# A helical minibinder against a bacterial DUF2513 domain-containing protein

Target sequence: MKRDLDLVRKILLAIEAMVNGRVDCDIEIPGFTKDQIGYHVFLMGQAGLLKVVDITDLDSKSPQAAPIHLTWAGHEFLDASKDEGLWSKAKSKVIKPAGGVAFDVLLEWLKAEVKQRIGL

Starting binder, 68 residues: NEEDEELPPDWSLAERLAFARRRYMRLVRRFEEMEASGGASPRERREFRAPFKVAFKQYRALRRLAQQ

Predicted complex (target, then binder):
């Protein structure tokens, strides 16, 4: 199952929209299965974007987690990813076929691009 | 009603939902305390998962039913 950065962004948006800053039930995102969402929440916990509880069962097809709330880093990533032009640019420049980029580098790149766009 | 174990069978959907939400939220706060203290052992973290999973799934099921 591939990591989908658009799904990561949509999960963060759904959690941010919750009134009390805590996840109060299931997240449903059109076009994505519950297995995909649960797997991405598990990965996002590893990346430090969310606090999560591992809910993987013996018969789960992939690792699964339930989200509890966004972390500070999760909010920073979400805010930087809300600009559609920046997000498209980040995907094209950061995701290269020849190698991966650490999440911290992606976040620093997004923050630097924001500064440039506002004329600093 | 046979699928609604643990909860009193004479409770309304609203009463079951409120109870399930309180139990789930109590476990969420317990998780946050475990994370903040840094003192939870690996065993305590593993033992937390089963009751959390039960509470989360029951609350989710009741919430979905209430939205119909």
């Amino acid at each position: 199952m591939k990591r989908d950065l658009d799904l990561v962004r949509k999960i963060l948006l759904a959690i941010e929209a919750m009134v009390n800053g805590r996840v109060d039930c299931d997240i449903e995102i059109p076009g994505f299965t519950k297995d995909q969402i649960g797997y991405h929440v598990f990965l996002m916990g590893q990346a430090g974007l969310l606090k999560v509880v591992d809910i993987t069962d013996l018969d789960s097809k992939s690792p699964q987690a339930a989200p509890i709330h966004l972390t500070w880093a999760g909010h920073e990533f979400l805010d930087a990813s809300k600009d559609e032009g920046l997000w498209s640019k980040a995907k094209s420049k950061v995701i290269k076929p020849a190698g991966g980029v650490a999440f911290d580098v992606l976040l620093e790149w997004l923050k630097a691009e924001v500064k440039q766009r506002i004329g600093l | 009603n046979e699928e609604d174990e643990e909860l009193p069978p004479d409770w309304s959907l609203a009463e079951r939902l409120a109870f399930a939400r309180r139990r789930y939220m109590r476990l969420v706060r317990r998780f946050e305390e475990m994370e903040a203290s840094g003192g939870a052992s690996p065993r305590e973290r593993r033992e937390f998962r089963a009751p959390f999973k039960v509470a989360f799934k029951q609350y989710r099921a009741l919430r979905r039913l209430a939205q119909q």

The site on this DUF2513 protein centres on a hydrophobic patch formed by Val53, Ala66 and Ile68 in strands and Ile55 in a loop. Charged target residues surround it: Arg22, Asp24, Asp26 and Glu28 along one loop, Lys34 on a helix, and Asp54 and Asp57 near Ile55. The binder covers the site with two helices.

All structures and binding effects here come from computed models, not measurements. Each variant is built on and compared with the best design so far, the incumbent, and its substitutions carry forward only if it takes that place.

## The hydrophobic patch and its borders

With Tyr24Phe/Arg29Thr/Phe31Asp, the binder is predicted to grip the target far worse. In the incumbent, Tyr24 hydrogen-bonds to the backbone of target Val23, Arg29 grazes target Arg22, and Phe31 rests on target Val53 and Ile68. The variant has no reliable pose. A carboxylate on the hydrophobic patch is a plausible liability, but the substitutions cannot be judged separately.

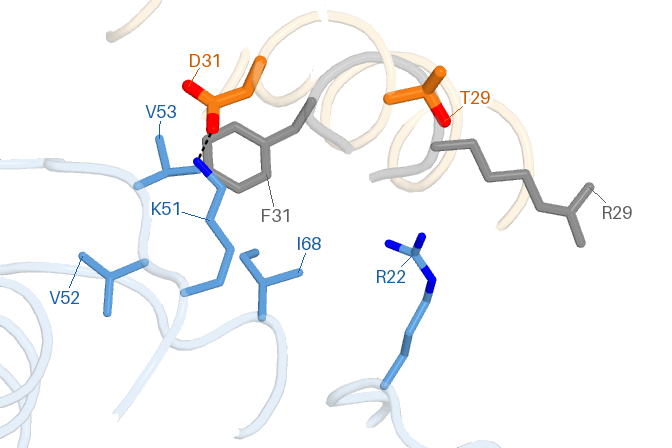
Binder Phe31Asp and Arg29Thr near target Arg22, Val53 and Ile68, with old side chains gray, new ones orange and target residues blue. Throughout, dashed lines are the polar contacts of just the one model drawn; a bond that most other predictions lack is treated as absent in the text.

Given Phe48Val, predicted binding drops. Binder Phe48 lies against target Val53, and with valine the complex cannot be modelled confidently. The shorter side chain may leave part of the patch uncovered.

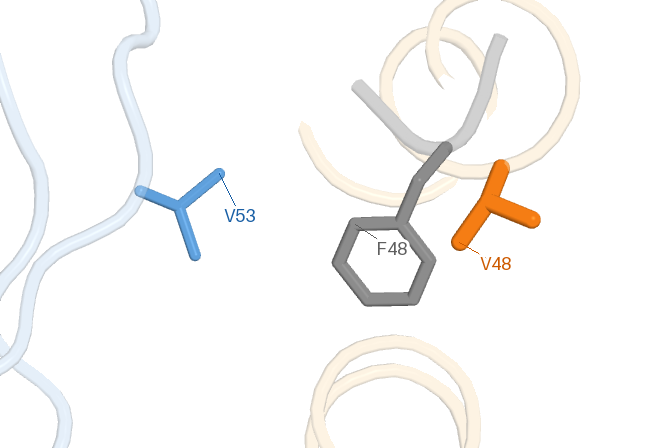
Binder Phe48Val beside target Val53.

Were the binder to take on Glu32Tyr/Arg63Asp/Arg64Gln, the expected result would be a large loss of binding. The incumbent's Glu32 forms a salt bridge with target Arg22, its Arg63 touches target Cys25, and its Arg64 pairs with target Asp26 and Glu28. Losing these charge pairs may contribute, although the new pose is uncertain.

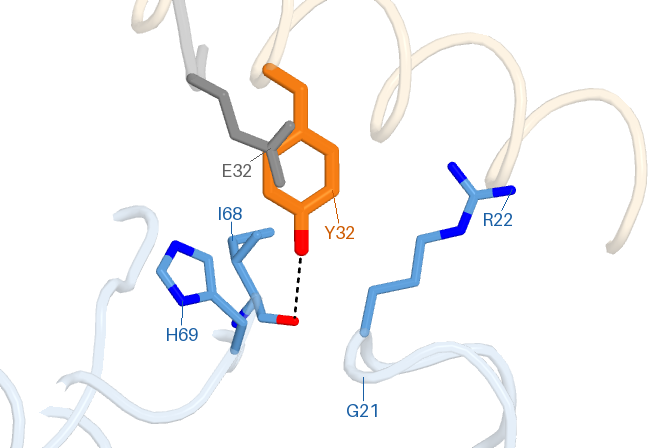
Binder Glu32Tyr near target Arg22, Ile68 and His69.

## The edge at target Asp54

After Arg49Ile, modelled binding deteriorates. Binder Arg49 forms a salt bridge with target Asp54 and hydrogen-bonds to the target backbone at Asp54 and Thr56. Isoleucine has neither charge nor side-chain donors and only brushes Asp54. Binder Lys53 gains a bond to the Thr56 backbone but loses its salt bridge to target Asp57, and binder Tyr24 loses its loop contacts.

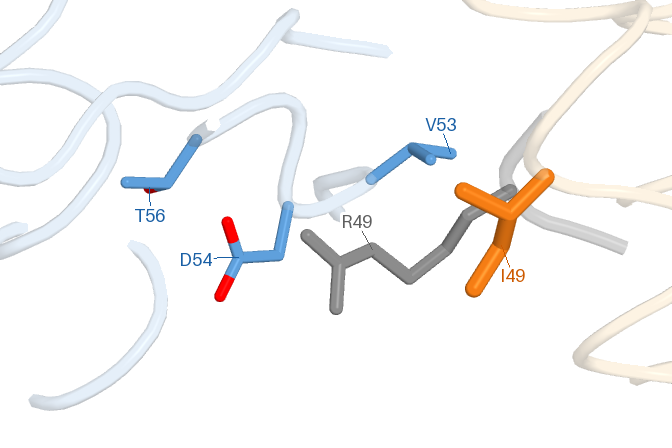
Binder Arg49Ile with target Val53, Asp54 and Thr56.

The Arg49Tyr variant is predicted to be a weaker binder than the incumbent. Tyrosine can donate a hydrogen bond, yet no dependable pose emerges. Like isoleucine, it may bring too much nonpolar bulk to this polar edge.

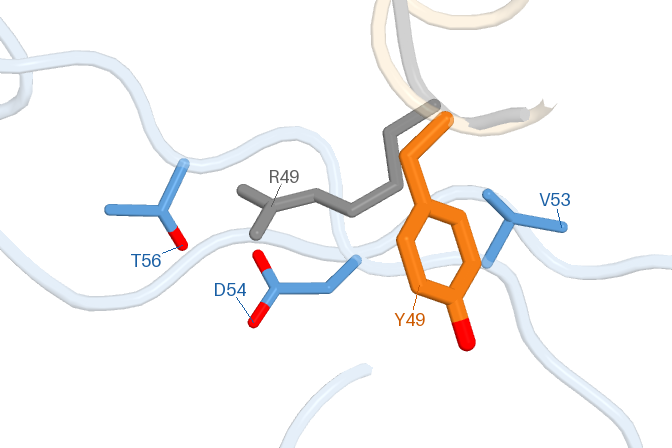
Binder Arg49Tyr with target Val53, Asp54 and Thr56.

## The acidic loop and its basic neighbours

If Tyr24Ala/Arg60Ala/Arg63Pro is introduced, binding is expected to weaken sharply. The replaced side chains all meet the target loop: binder Tyr24 at Val23 and Asp24, binder Arg60 at Asp26, and binder Arg63 at Cys25. Proline may also distort the second helix. The variant's placement is unresolved, and no single cause can be assigned.

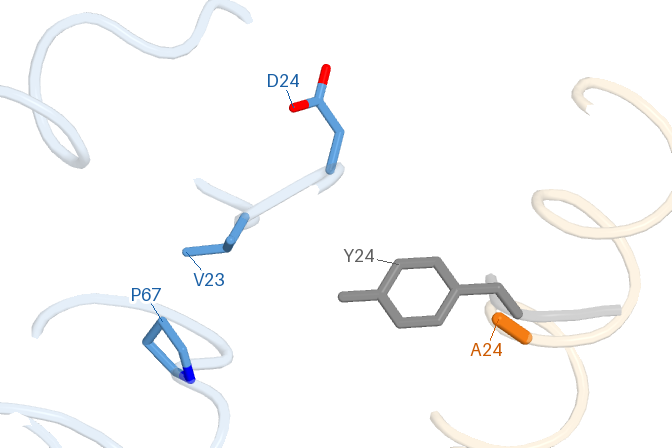
Binder Tyr24Ala near target Val23, Asp24 and Pro67, with the variant laid onto the earlier design's pose.

With Tyr24Arg, the binder's computed grip is far worse. Arginine might seem a natural partner for target Asp24, but the model finds no convincing arrangement. The shape of binder Tyr24 may matter more than the chance of a charge pair.

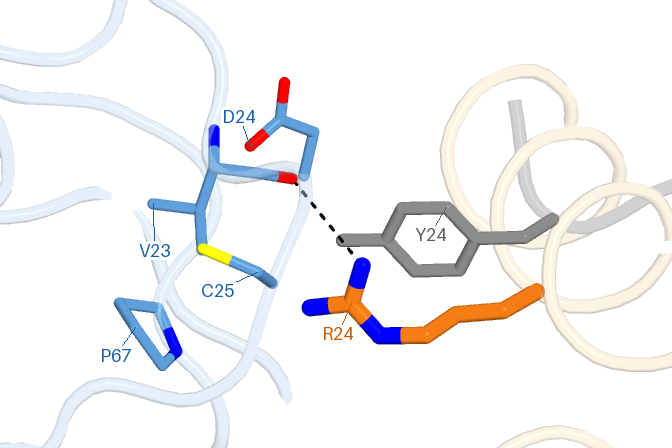
Binder Tyr24Arg near target Val23, Asp24, Cys25 and Pro67.

Given Arg64Glu, predicted binding rises, and this variant becomes the incumbent. Binder Arg64 pairs with target Asp26 and Glu28 but also sits close to the positive charge of target Lys34. Glutamate gives up those pairs for a salt bridge with Lys34, plausibly turning repulsion into attraction. Elsewhere, binder Glu32 reaches target Ile68 and binder Lys53 bonds to the backbone of target Thr56, while binder Tyr24 releases the loop.

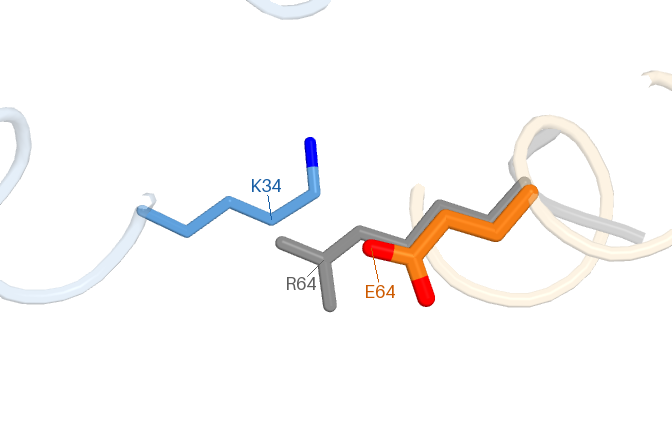
Binder Arg64Glu beside target Lys34, with the old binder laid onto the new pose.

Taking on Glu32Tyr brings a predicted loss of binding. Tyrosine keeps contact with target Arg22 and Ile68 and adds His69, but forfeits the Arg22 salt bridge. Binder Met25 and Val28 also lose packing against the target, so the ring seems to gain its contact at its neighbours' expense.

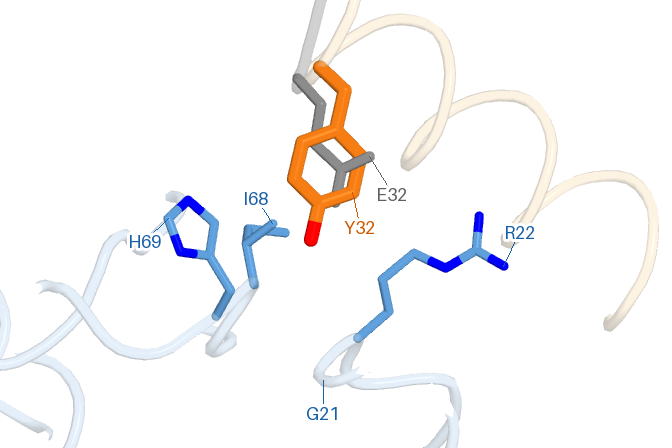
Binder Glu32Tyr among target Gly21, Arg22, Ile68 and His69.

## The centre of the patch

After Phe52Leu, modelled binding deteriorates greatly. Binder Phe52 spans target Val53, Ile55, Ala66 and Ile68, whereas leucine reaches only Val53. The first helix also loosens: binder Phe31 leaves target Ile68, and binder Val28 and Glu32 no longer lie against target Arg22.

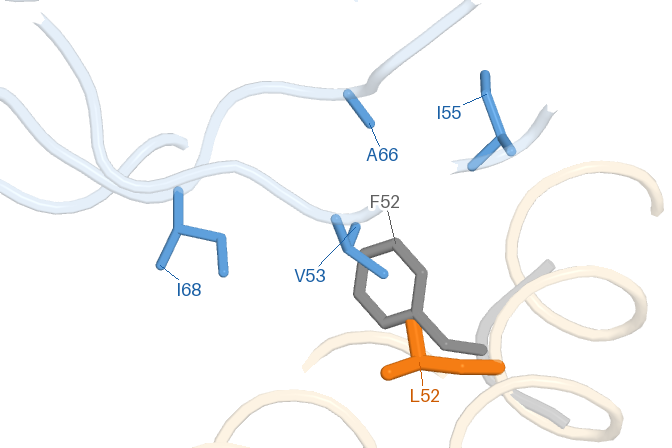
Binder Phe52Leu over target Val53, Ile55, Ala66 and Ile68.

The Phe52Val variant is predicted to be a stronger binder than the incumbent, and replaces it. Valine also reaches only target Val53, so its own contacts do not explain the contrast with leucine. Here, however, binder Arg21 gains a hydrogen bond to the backbone of target Asp24, and binder Arg49 and Phe56 settle against target Val53 and Asp26, respectively. Binder Val28, Glu32 and Phe48 lose some packing. The compact valine may let the helices reseat in a way leucine does not.

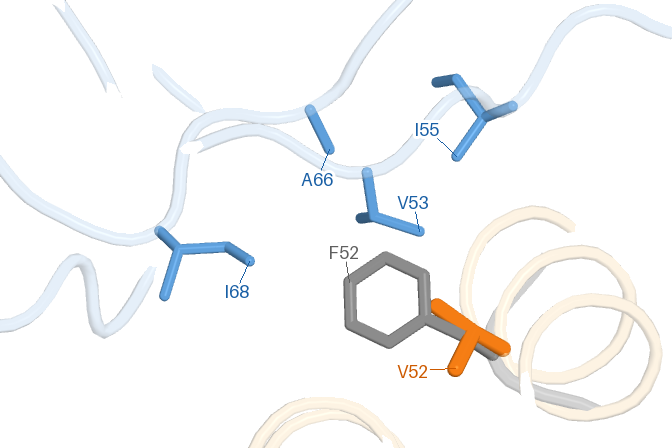
Binder Phe52Val over target Val53, Ile55, Ala66 and Ile68.

## The flanking loops

If Arg21Ser is introduced, binding is expected to weaken severely. Binder Arg21 now engages target Asp24 through packing, a salt bridge and a backbone hydrogen bond. Serine is probably too short to reach, though the variant cannot be placed with confidence.

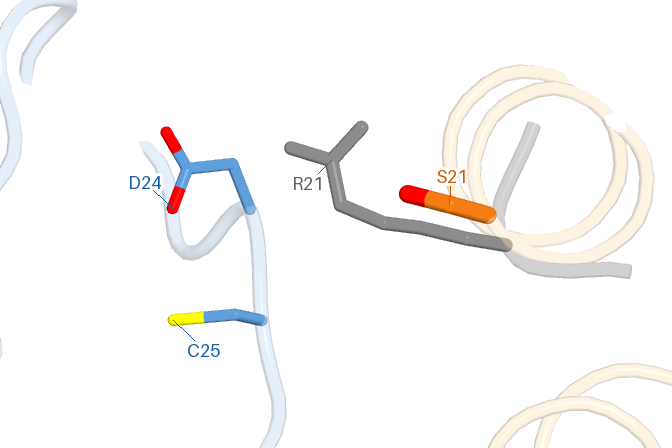
Binder Arg21Ser beside target Asp24 and Cys25.

With Lys57Tyr, the binder is predicted to grip better, and the substitution is kept. Binder Lys57 offers only a salt bridge to target Asp57. Tyrosine lies against both Ile55 and Asp57 of the target and hydrogen-bonds to the Ile55 backbone. A ring tipped with a hydroxyl appears to suit a loop that presents both nonpolar surface and accessible backbone.

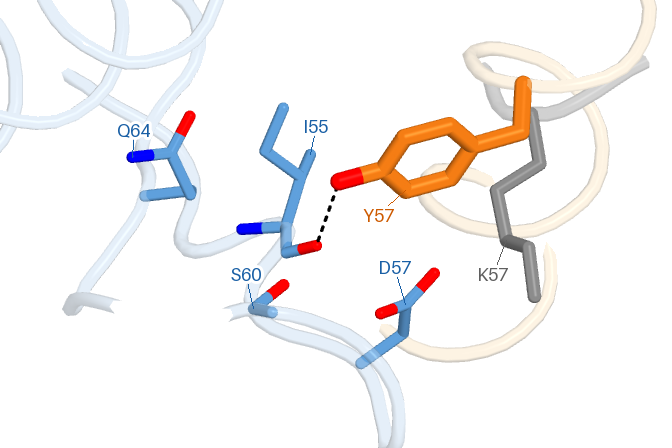
Binder Lys57Tyr near target Ile55, Asp57, Ser60 and Gln64.

Given Arg21Gln, computed binding stays about level, and the incumbent keeps arginine. Glutamine preserves the hydrogen bond to the backbone of target Asp24 without the salt bridge or packing. Set beside the serine result, this suggests that reach and a donor group matter more here than charge.

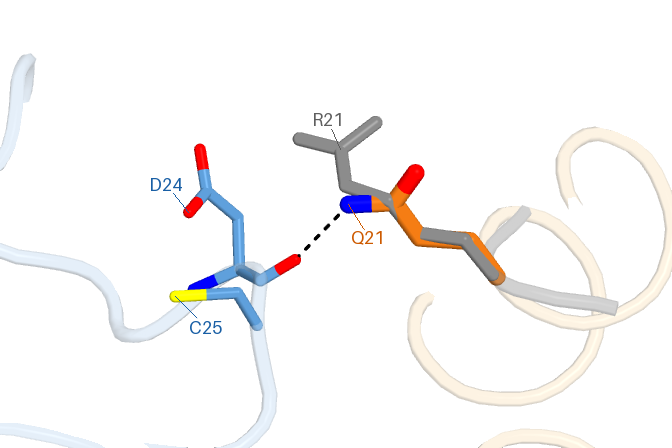
Binder Arg21Gln beside target Asp24 and Cys25.

Taking on Lys53Ala/Tyr59Arg/Gln67Lys brings a predicted improvement, and all three carry forward. Binder Ala53 retains contact with target Ile55 but not Thr56 or Asp57, and binder Arg59 retains target Cys25 but not Asp26. Binder Lys67 turns a hydrogen bond with target Glu28 into a salt bridge, though near the like charge of target Lys34. Conversely, binder Glu64 regains its bridge to Lys34 while approaching Glu28. Binder Arg49 recovers a bond to the backbone of target Asp54, and binder Arg21 lets go of target Asp24. No one substitution can be credited for the net gain.

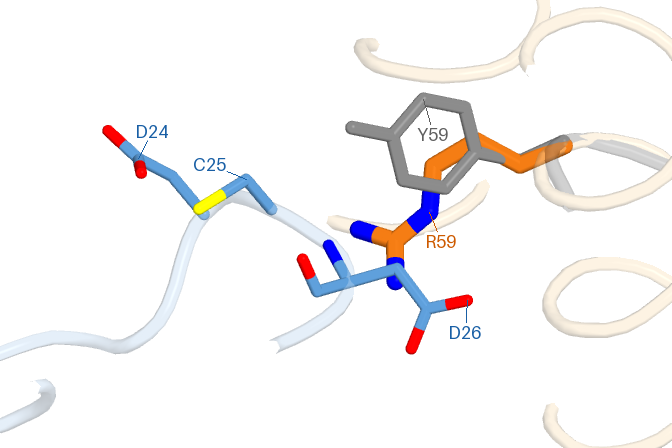
Binder Tyr59Arg near target Asp24, Cys25 and Asp26.

## The margins of the strands

After Arg49Phe, modelled binding deteriorates steeply. A phenyl ring cannot reproduce the hydrogen bond from binder Arg49 to the backbone of target Asp54, and no trustworthy pose is found. Nonpolar bulk again seems unsuited to this edge.

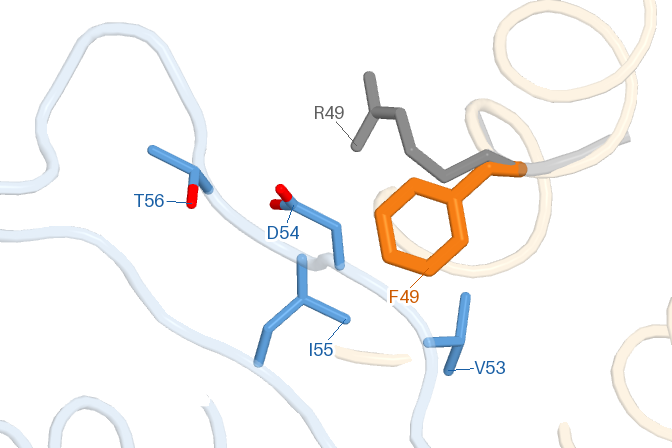
Binder Arg49Phe near target Val53 to Thr56, with the variant laid onto the earlier design's pose.

The Arg49Gly variant is little different from the incumbent in predicted binding, and is not adopted. Glycine also lacks that hydrogen bond and scarcely meets target Val53 and Asp54, while binder Met25 and Glu64 lose some packing. Arginine's contacts thus look dispensable in this background, suggesting that the other replacements suffer mainly from what they add.

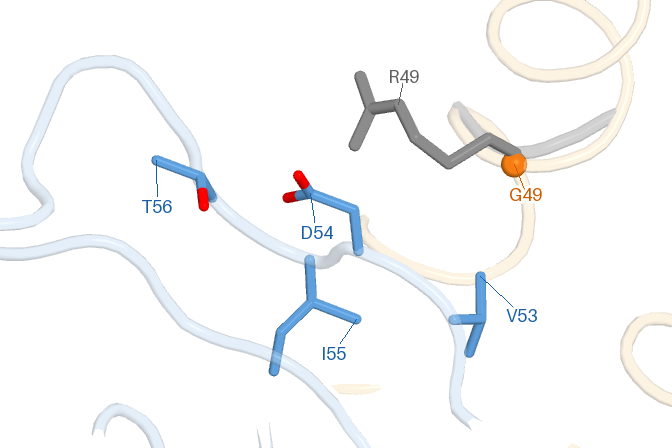
Binder Arg49Gly near target Val53, Asp54, Ile55 and Thr56.

If Tyr24Trp is introduced, binding is expected to weaken greatly. Binder Tyr24 by now only skims target Val53, Ala66 and Pro67, and tryptophan makes similarly faint contact with target Val23 and Ala66. Binder Arg21 and Arg59 gain polar contacts with target Asp24, but binder Met25, Phe31 and Arg59 come away from target Val23, Ile68 and Cys25, respectively. The larger ring may disturb how its neighbours sit.

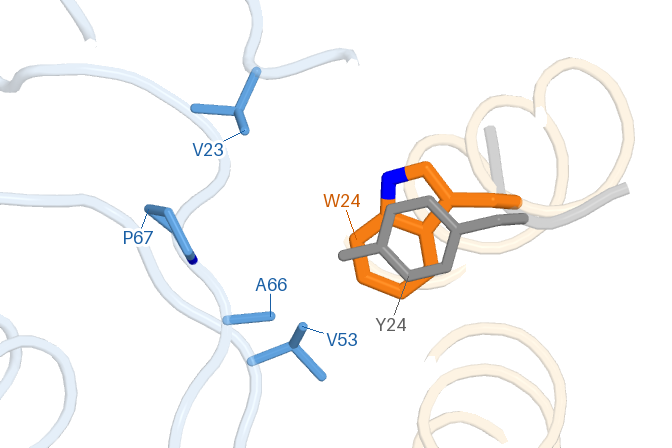
Binder Tyr24Trp near target Val23, Val53, Ala66 and Pro67.

## The whole interface

The best design carries Phe52Val/Lys53Ala/Lys57Tyr/Tyr59Arg/Arg64Glu/Gln67Lys. Its interface is modelled with confidence, and it is predicted to bind far better than the starting binder.

Final sequence: NEEDEELPPDWSLAERLAFARRRYMRLVRRFEEMEASGGASPRERREFRAPVAVAFYQRRALRELAKQ

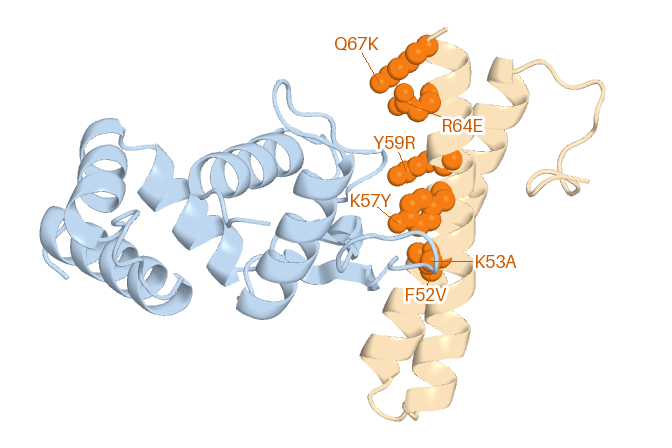
The final complex, with the target pale blue, the binder pale orange and side chains that differ from the start as orange spheres.

The predictions favor a binder that covers the target's hydrophobic patch with a mixture of aromatic and small side chains: Phe31 and Phe56 alongside Val28, Val52 and Ala53. Fit appears to count for more than size, since at binder position 52 valine surpasses phenylalanine while leucine falls far below it. At binder position 57, they favor a tyrosine that combines packing with a hydrogen bond to the target backbone.

Around the patch, the favored design matches charges locally. Binder Glu32 and Glu64 face target Arg22 and Lys34, while binder Arg60 and Lys67 face target Asp26 and Glu28, although the latter pairings are never tested alone. Binder position 21 fares best with a long hydrogen-bond donor, at least while it engages target Asp24, and position 49 accepts arginine or glycine.

The predictions argue against bulky nonpolar or aromatic residues at binder position 49, serine at 21, tyrosine at 32 and valine at 48. They also disfavor exchanging binder Tyr24 for arginine or tryptophan: a residue with little direct contact is not necessarily free to change.